# Fitting a nanobody to a DUF559 protein

How does a binder grip a surface where charged side chains, hydrophobic groups and strand backbone lie side by side? Burying nonpolar atoms usually pays, but polar atoms that lose their water need new partners. This site on a DUF559 domain-containing protein from Hymenobacter poses that problem.

Target sequence: MFTANKNQYSKLDLKGRARRMRHEPTAAEDKLWQQLRGGQLGVKFRRQHSIDRYIVDFVCLSHKLIVELDGAGHAEPDQADYDRGRSALLEELGYCILRFSNEQALNQMDAVLAAIKTNL

Starting nanobody: QLQLVESGGGLVQPGGSLRLSCAASGFTFSRSTMAWVRQPHGKGLEYIATISHRGKLSWYSDSVKGRFTISRDNAKNTLYLQMNSLKPEDTAMYYCAKTTYALGPSGGADYKGQGTQVTVSS

Backbone model:
Amino acid sequence: MFTANKNQYSKLDLKGRARRMRHEPTAAEDKLWQQLRGGQLGVKFRRQHSIDRYIVDFVCLSHKLIVELDGAGHAEPDQADYDRGRSALLEELGYCILRFSNEQALNQMDAVLAAIKTNL
Amino acid sequence: QLQLVESGGGLVQPGGSLRLSCAASGFTFSRSTMAWVRQPHGKGLEYIATISHRGKLSWYSDSVKGRFTISRDNAKNTLYLQMNSLKPEDTAMYYCAKTTYALGPSGGADYKGQGTQVTVSS
Repeated sequence: MFTANKNQYSKLDLKGRARRMRHEPTAAEDKLWQQLRGGQLGVKFRRQHSIDRYIVDFVCLSHKLIVELDGAGHAEPDQADYDRGRSALLEELGYCILRFSNEQALNQMDAVLAAIKTNL
Repeated sequence: QLQLVESGGGLVQPGGSLRLSCAASGFTFSRSTMAWVRQPHGKGLEYIATISHRGKLSWYSDSVKGRFTISRDNAKNTLYLQMNSLKPEDTAMYYCAKTTYALGPSGGADYKGQGTQVTVSS
């Protein structure tokens, strides 16, 4: 199980993974996955999937929809620049990115799922 | 080079209406969540509305819900904000913003424009 902050994990996705870099799902990520897996929304989602040089939390490839969970933290300047470049590339490749907070996934799952389904 | 150019601001009396526009270029507008944010003089930024890439999901802050409507025209790469029943407290610089958060603010905008001033005064 990998554990890394989002900034560090994303920066290492394509250059090779440091042995200490393991993604460990948060409770929010696990809760959302239990709702997305198995085609429950009528489409297939994949978790921790590579697109170009990046790994995304969840993606529906057939509809080019990426879903990601962010913590309730404040973006550092380097993290914000990295996230903007990542988003721009993925959007240029045709993907739409929907982000939700961990709090939203833990406490407002019905709204999160409705937003995802509306954007499929 | 990404550009967001707001227009349509001005002076209006309380109870009046304005429609803001934002011309977007330099990115894939039709795949991006868009937002309107405002900044009253001397205060911080306030997200007031977001709209998903196909225009099917919108979020509004409590301060504008029921009075403002966000919309988009992906064929024209243009974002809109219809502002009705304007109040003096709506006076602010209004910015068009590109974001990825569809259910209201959870982080900063990726980019914002230079803004258009809206002044509501009797």

All structures and binding effects here are computed, not measured. Numbering runs sequentially along each chain, without an antibody scheme, and residues are the binder's unless marked as the target's. Each mutant is compared with the template, the best design so far.

## S to E at position 32, Y to F at position 101

Problem: S32 grazes target E91, while Y101 hydrogen-bonds to target D70 and rests against target R99. What follows from adding an acid and removing the ring's hydroxyl?

Solution: Predicted affinity is much lower, and the template stays. No reliable bound structure emerges. E32 may repel target E91, and F101 cannot make the hydroxyl's bond, but the two effects cannot be separated.

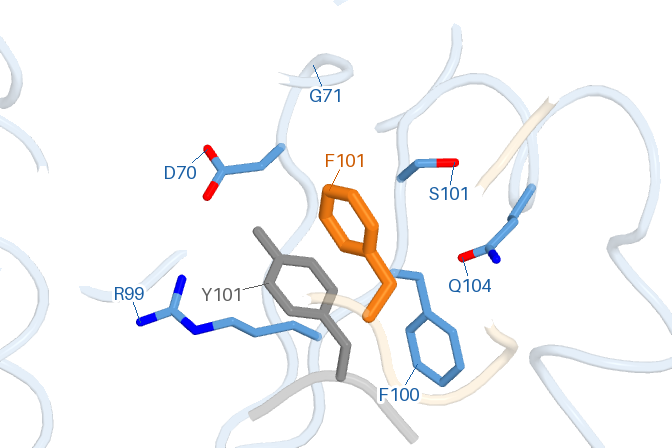
Y to F at position 101 near target D70 and R99, with the old side chain gray, the new one orange and target residues blue. Throughout, dashed lines are the polar contacts of just the one model drawn; the description keeps to bonds found in a majority of the models.

## Y to D at position 101, L to H at position 103

Problem: Y101 meets target D70 and R99, and L103 nestles among target F100, Q104, A111 and V112. How do D101 and H103 compare?

Solution: The pair is predicted to diminish binding sharply and is dropped. The bound arrangement is uncertain, but D101 plausibly sets acid against acid, while H103 brings polarity to a mostly hydrophobic patch.

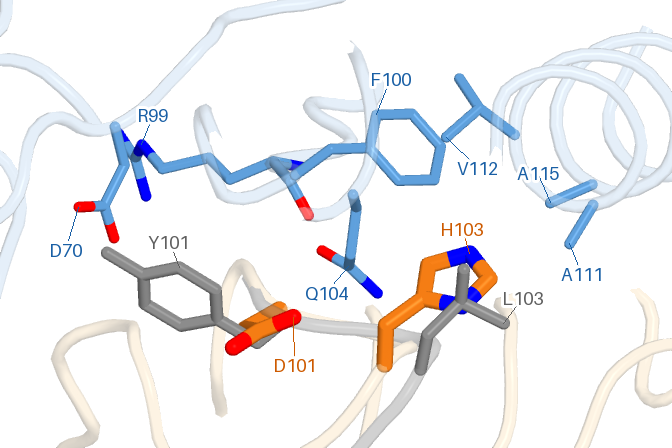
Y to D at position 101 and L to H at position 103, with target D70, R99, F100 and V112.

## S to Y at position 32, Y to I at position 111

Problem: S32 lies at the fringe of target E91, and Y111 leans on target R84. What happens when one position gains a ring and the other loses one?

Solution: Predicted affinity is lower, so neither mutation is kept. With no dependable structure, crowding by Y32 and loss of the ring against target R84 are only guesses.

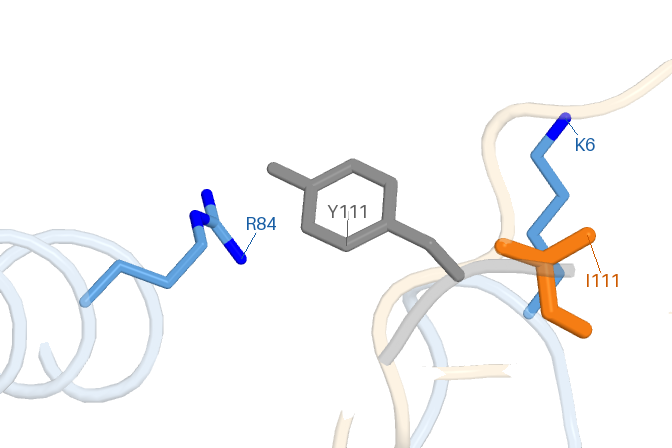
Y to I at position 111, with target K6 and R84.

## R to H at positions 31 and 54

Problem: R31 hydrogen-bonds to the target's backbone at G94, and R54 does so at target N119 and L120. What do shorter, mostly neutral side chains change?

Solution: Predicted affinity is about the same, and the template stands. H31 bonds to the backbone of target E91 and touches target G94 and C96, while H54 bonds to target N119. The new bonds may offset the old.

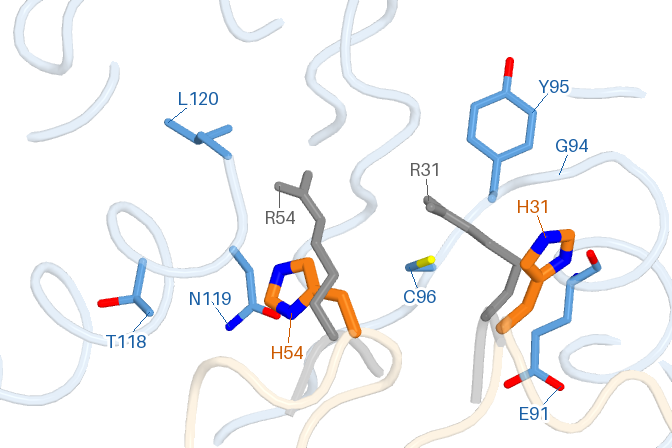
R to H at positions 31 and 54, with target E91, G94, N119 and L120.

## T to I at position 33, D to E at position 110

Problem: T33 skims target I97 and L98, and D110 sits against target R84. How do a hydrophobic I33 and a longer acid fare?

Solution: Predicted binding hardly moves, and neither mutation is adopted. I33 meets target L98, while E110 hydrogen-bonds to target R84 and S87 and forms a salt bridge with target R99. The cost of shedding water may cancel these polar gains.

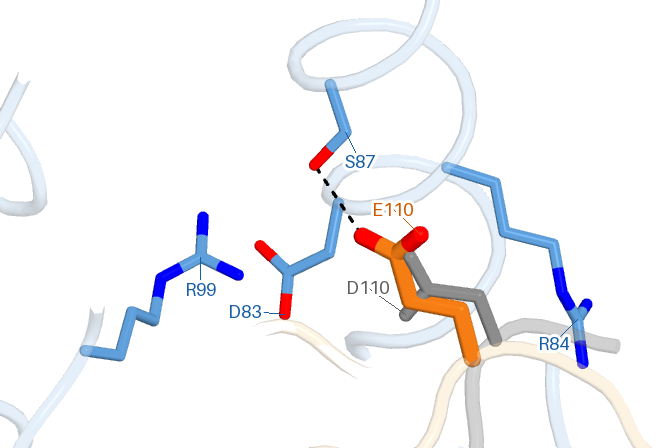
D to E at position 110, with target R84, S87 and R99.

## S to H at position 32, S to T at position 106

Problem: S32 only brushes target E91, as S106 does target S101 and Q104. What does extra bulk do here?

Solution: This mutant is predicted to diminish binding and is set aside, with no trustworthy bound structure. E, Y and H at position 32 all accompany losses, suggesting limited room, although none is tested alone.

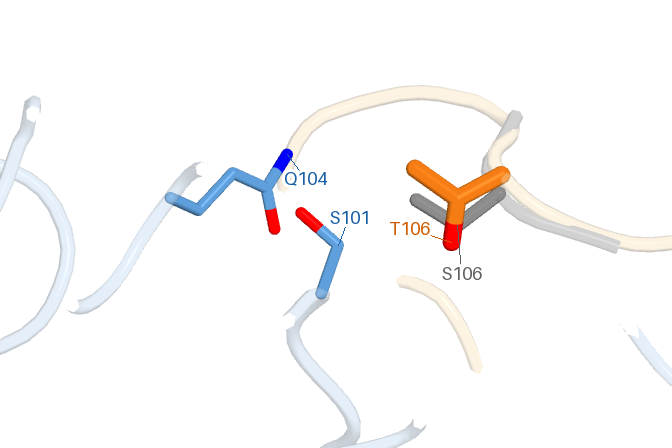
S to T at position 106, with target S101 and Q104.

## S to G at position 52, L to F at position 57

Problem: S52 hydrogen-bonds to target N119, and L57 lies on target A115. What comes of removing one side chain and making the other aromatic?

Solution: Predicted affinity is much higher, and this mutant becomes the template. G52 scarcely reaches target N119, which now bonds to the backbone of H53 and loses its bond to R54. R31 trades packing at target G94 for a bond to the backbone of target H63. F57 stays on target A115. The ring may cover this helix better while G52 lets the loop settle, but neither earns sole credit.

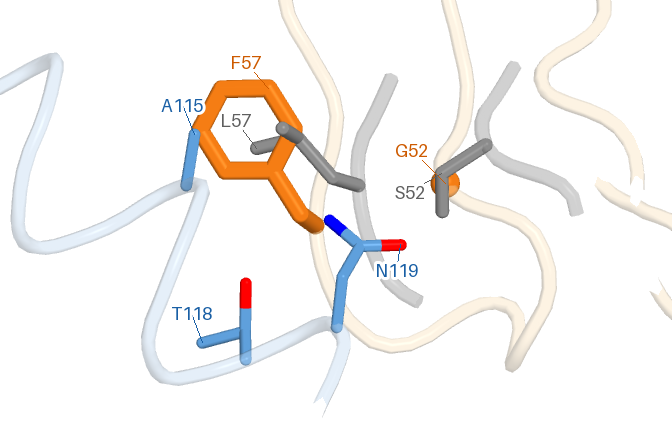
S to G at position 52 and L to F at position 57, with target A115, T118 and N119.

## T to V at position 100, P to V at position 105

Problem: T100 contacts target I97 and R99, making both a backbone pairing and another hydrogen bond with the latter. P105 has no lasting contact. How does V serve at each?

Solution: The pair is predicted to boost binding greatly and joins the template. V100 keeps the packing and backbone pairing, and V105 just reaches target Q104. A109 now touches target A80 and bonds through its backbone to target R84, while R31 reverses its earlier trade. V100 may be cheaper to bury, or replacing P105 may relax the loop.

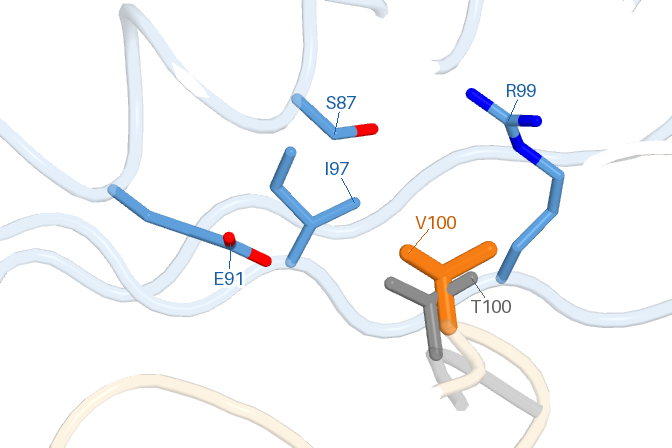
T to V at position 100, with target I97 and R99.

## A to V at position 102, D to E at position 110

Problem: A102 rests on target F100, and D110 now only grazes target R84. What does enlarging both do?

Solution: Predicted affinity is essentially unchanged, so the template remains. V102 adds contact with target L98. E110 lies against target R84 and bonds to target S87, but nears the like charge of target E91, and A109 loses its contacts. Gains and losses probably balance.

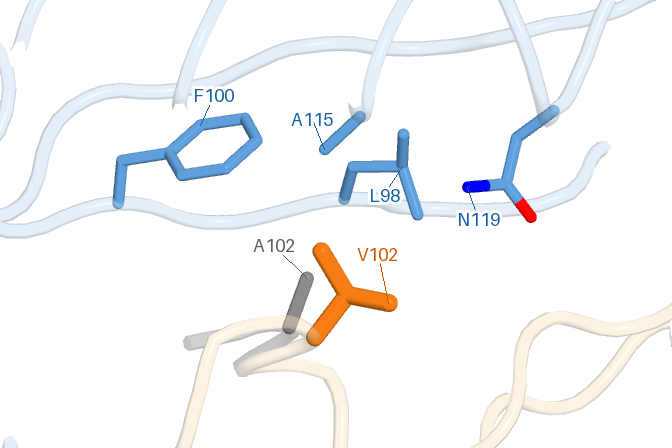
A to V at position 102, with target L98 and F100.

## K to G at position 56, D to E at position 110

Problem: K56 makes glancing contact with target T118, as D110 does with target R84. What results from pairing G56 with E110?

Solution: Predicted affinity is lower, and the mutant is discarded. E110 repeats its last contacts, A109 again disengages, and F57 adds target A114. G56 remains marginal, so contacts explain little. Since the other E110 mutants hold level, lost charge or added flexibility at position 56 is the likelier cause.

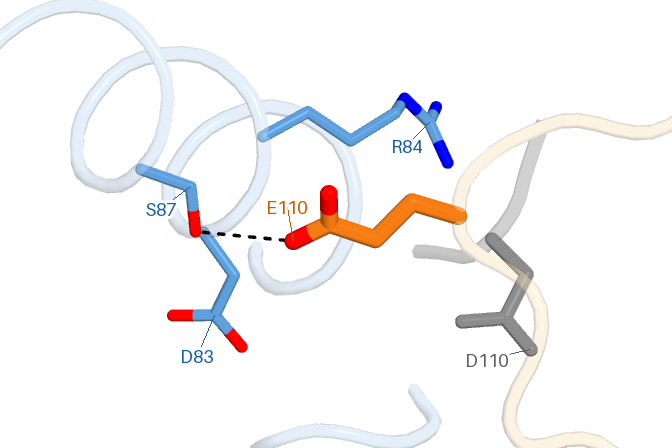
D to E at position 110, with target D83, R84 and S87.

## R to K at position 54, D to E at position 110

Problem: R54 bonds to the backbone of target L120, and D110 skims target R84. Do mutations that preserve charge matter?

Solution: Little changes in predicted binding, and the template holds. K54 keeps the bond, suggesting that another donor can serve. E110 again gains target S87 and approaches target E91, while A109 lets go.

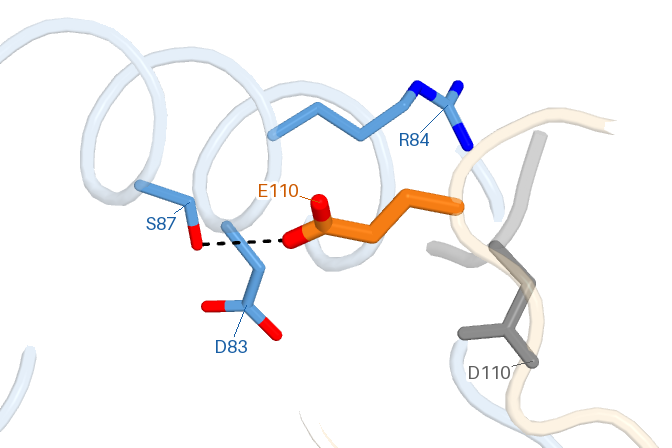
D to E at position 110, beside target R84 and S87.

## A to L at position 109, D to E at position 110

Problem: A109 touches target A80 and bonds to target R84, which D110 brushes. What if both neighbours grow?

Solution: Predicted affinity stays level, and neither mutation carries forward. L109 finds no stable partner, A102 leaves target F100, and E110 behaves as before. Its contacts may compensate for those lost.

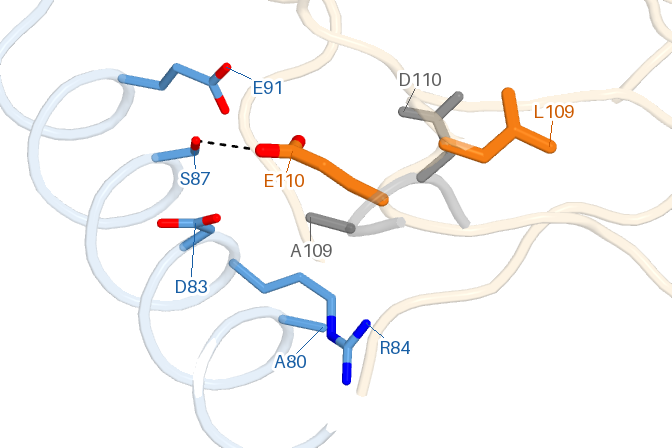
A to L at position 109 and D to E at position 110, with target A80, R84, S87 and E91.

## F to I at position 57, A to G at position 109

Problem: In the template, F57 covers target A115 and T118, and A109 engages target A80 and R84. How do the smaller I57 and G109 perform?

Solution: Together they are predicted to diminish binding, leaving the template in place. Both retain only faint contact. R54 and K56 gain packing and A102 pairs with the backbone of target R99, apparently too little to repay the loss.

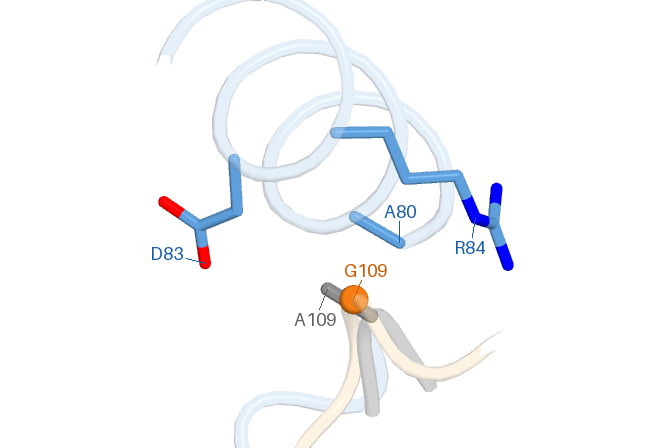
A to G at position 109, with target A80, D83 and R84.

## F to L at position 57, L to F at position 103

Problem: F57 lies over target A115 and T118, and L103 sits among target F100, Q104, A111 and V112. What if they swap side chains?

Solution: Predicted affinity is lower, and the swap is not kept. L57 holds the same partners, F103 exchanges target V112 for A115, and A102 pairs with the backbone of target R99. Both positions remain hydrophobic, so shape probably matters at one or both.

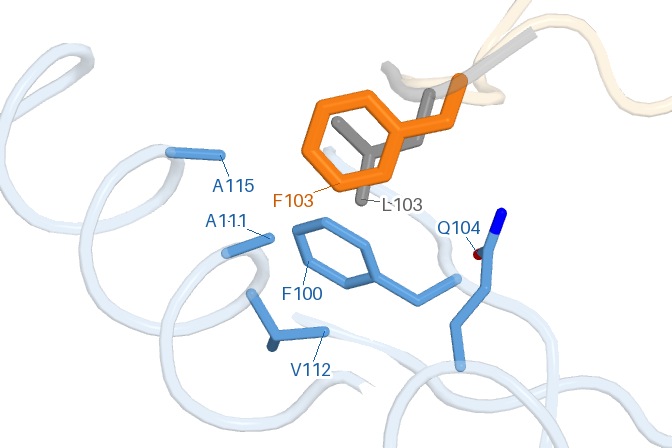
L to F at position 103, with target F100, A111, V112 and A115.

## K to G at position 56, A to V at position 109

Problem: K56 hardly meets target T118, while A109 contacts target A80 and R84. What do G56 and V109 bring?

Solution: The mutant is predicted to diminish binding, so the template is retained. V109 has no persistent contact, though F57 gains target A114 and the backbone of G104 bonds to target Q104. G56 again accompanies a loss, but V109 may contribute.

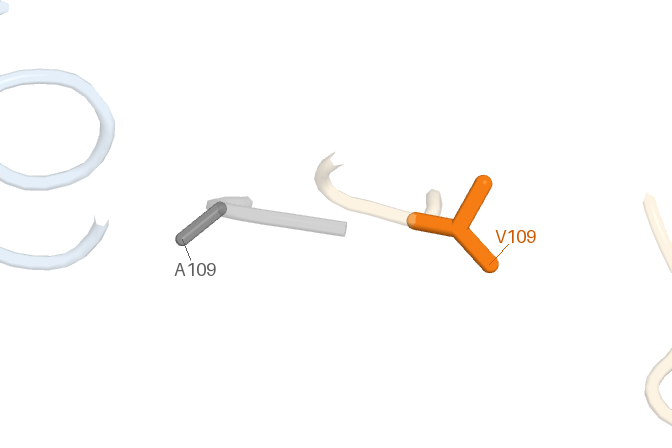
A to V at position 109, with the old binder overlaid on the new pose and no target residue near enough to draw.

## What this target wants

The best design carries S to G at position 52, L to F at position 57, T to V at position 100 and P to V at position 105. Its predicted affinity is much higher than the starting nanobody's, and its interface is modelled with confidence.

Final sequence: QLQLVESGGGLVQPGGSLRLSCAASGFTFSRSTMAWVRQPHGKGLEYIATIGHRGKFSWYSDSVKGRFTISRDNAKNTLYLQMNSLKPEDTAMYYCAKTVYALGVSGGADYKGQGTQVTVSS

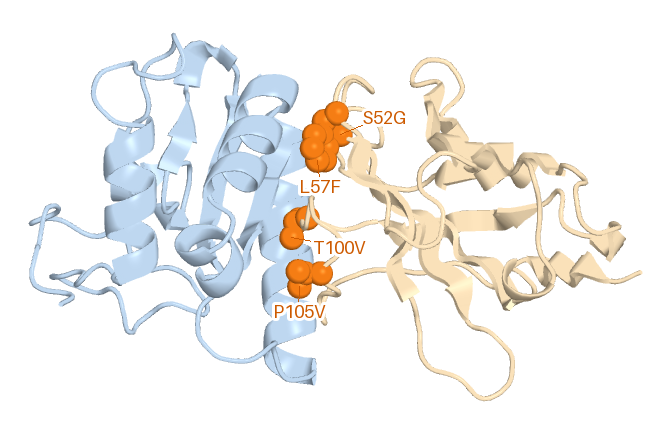
The final complex, with the target pale blue, the binder pale orange and side chains that differ from the start as orange spheres.

The predictions favor a closely fitted hydrophobic centre. V100 lies along the target strand at I97 and R99, A102 and L103 meet target F100, and aromatic F57 covers target A115 and T118. G52 arrives with F57 and V105 with V100, so each pair is best kept together.

Around that centre, they favor matched polar partners: the Y101 hydroxyl for target D70, positive K98 for target E91, and donors at positions 31 and 54 for the target's backbone. H53 rests on target C96 and N119, while small A109 and aromatic Y111 meet the helix bearing target R84.

On the evidence of paired mutations, the predictions disfavor larger residues at position 32, G at 56, loss of Y at 101 or 111, aliphatic replacements for F57, and H or F at 103. Extra contacts alone, such as those of E110, need not raise predicted affinity.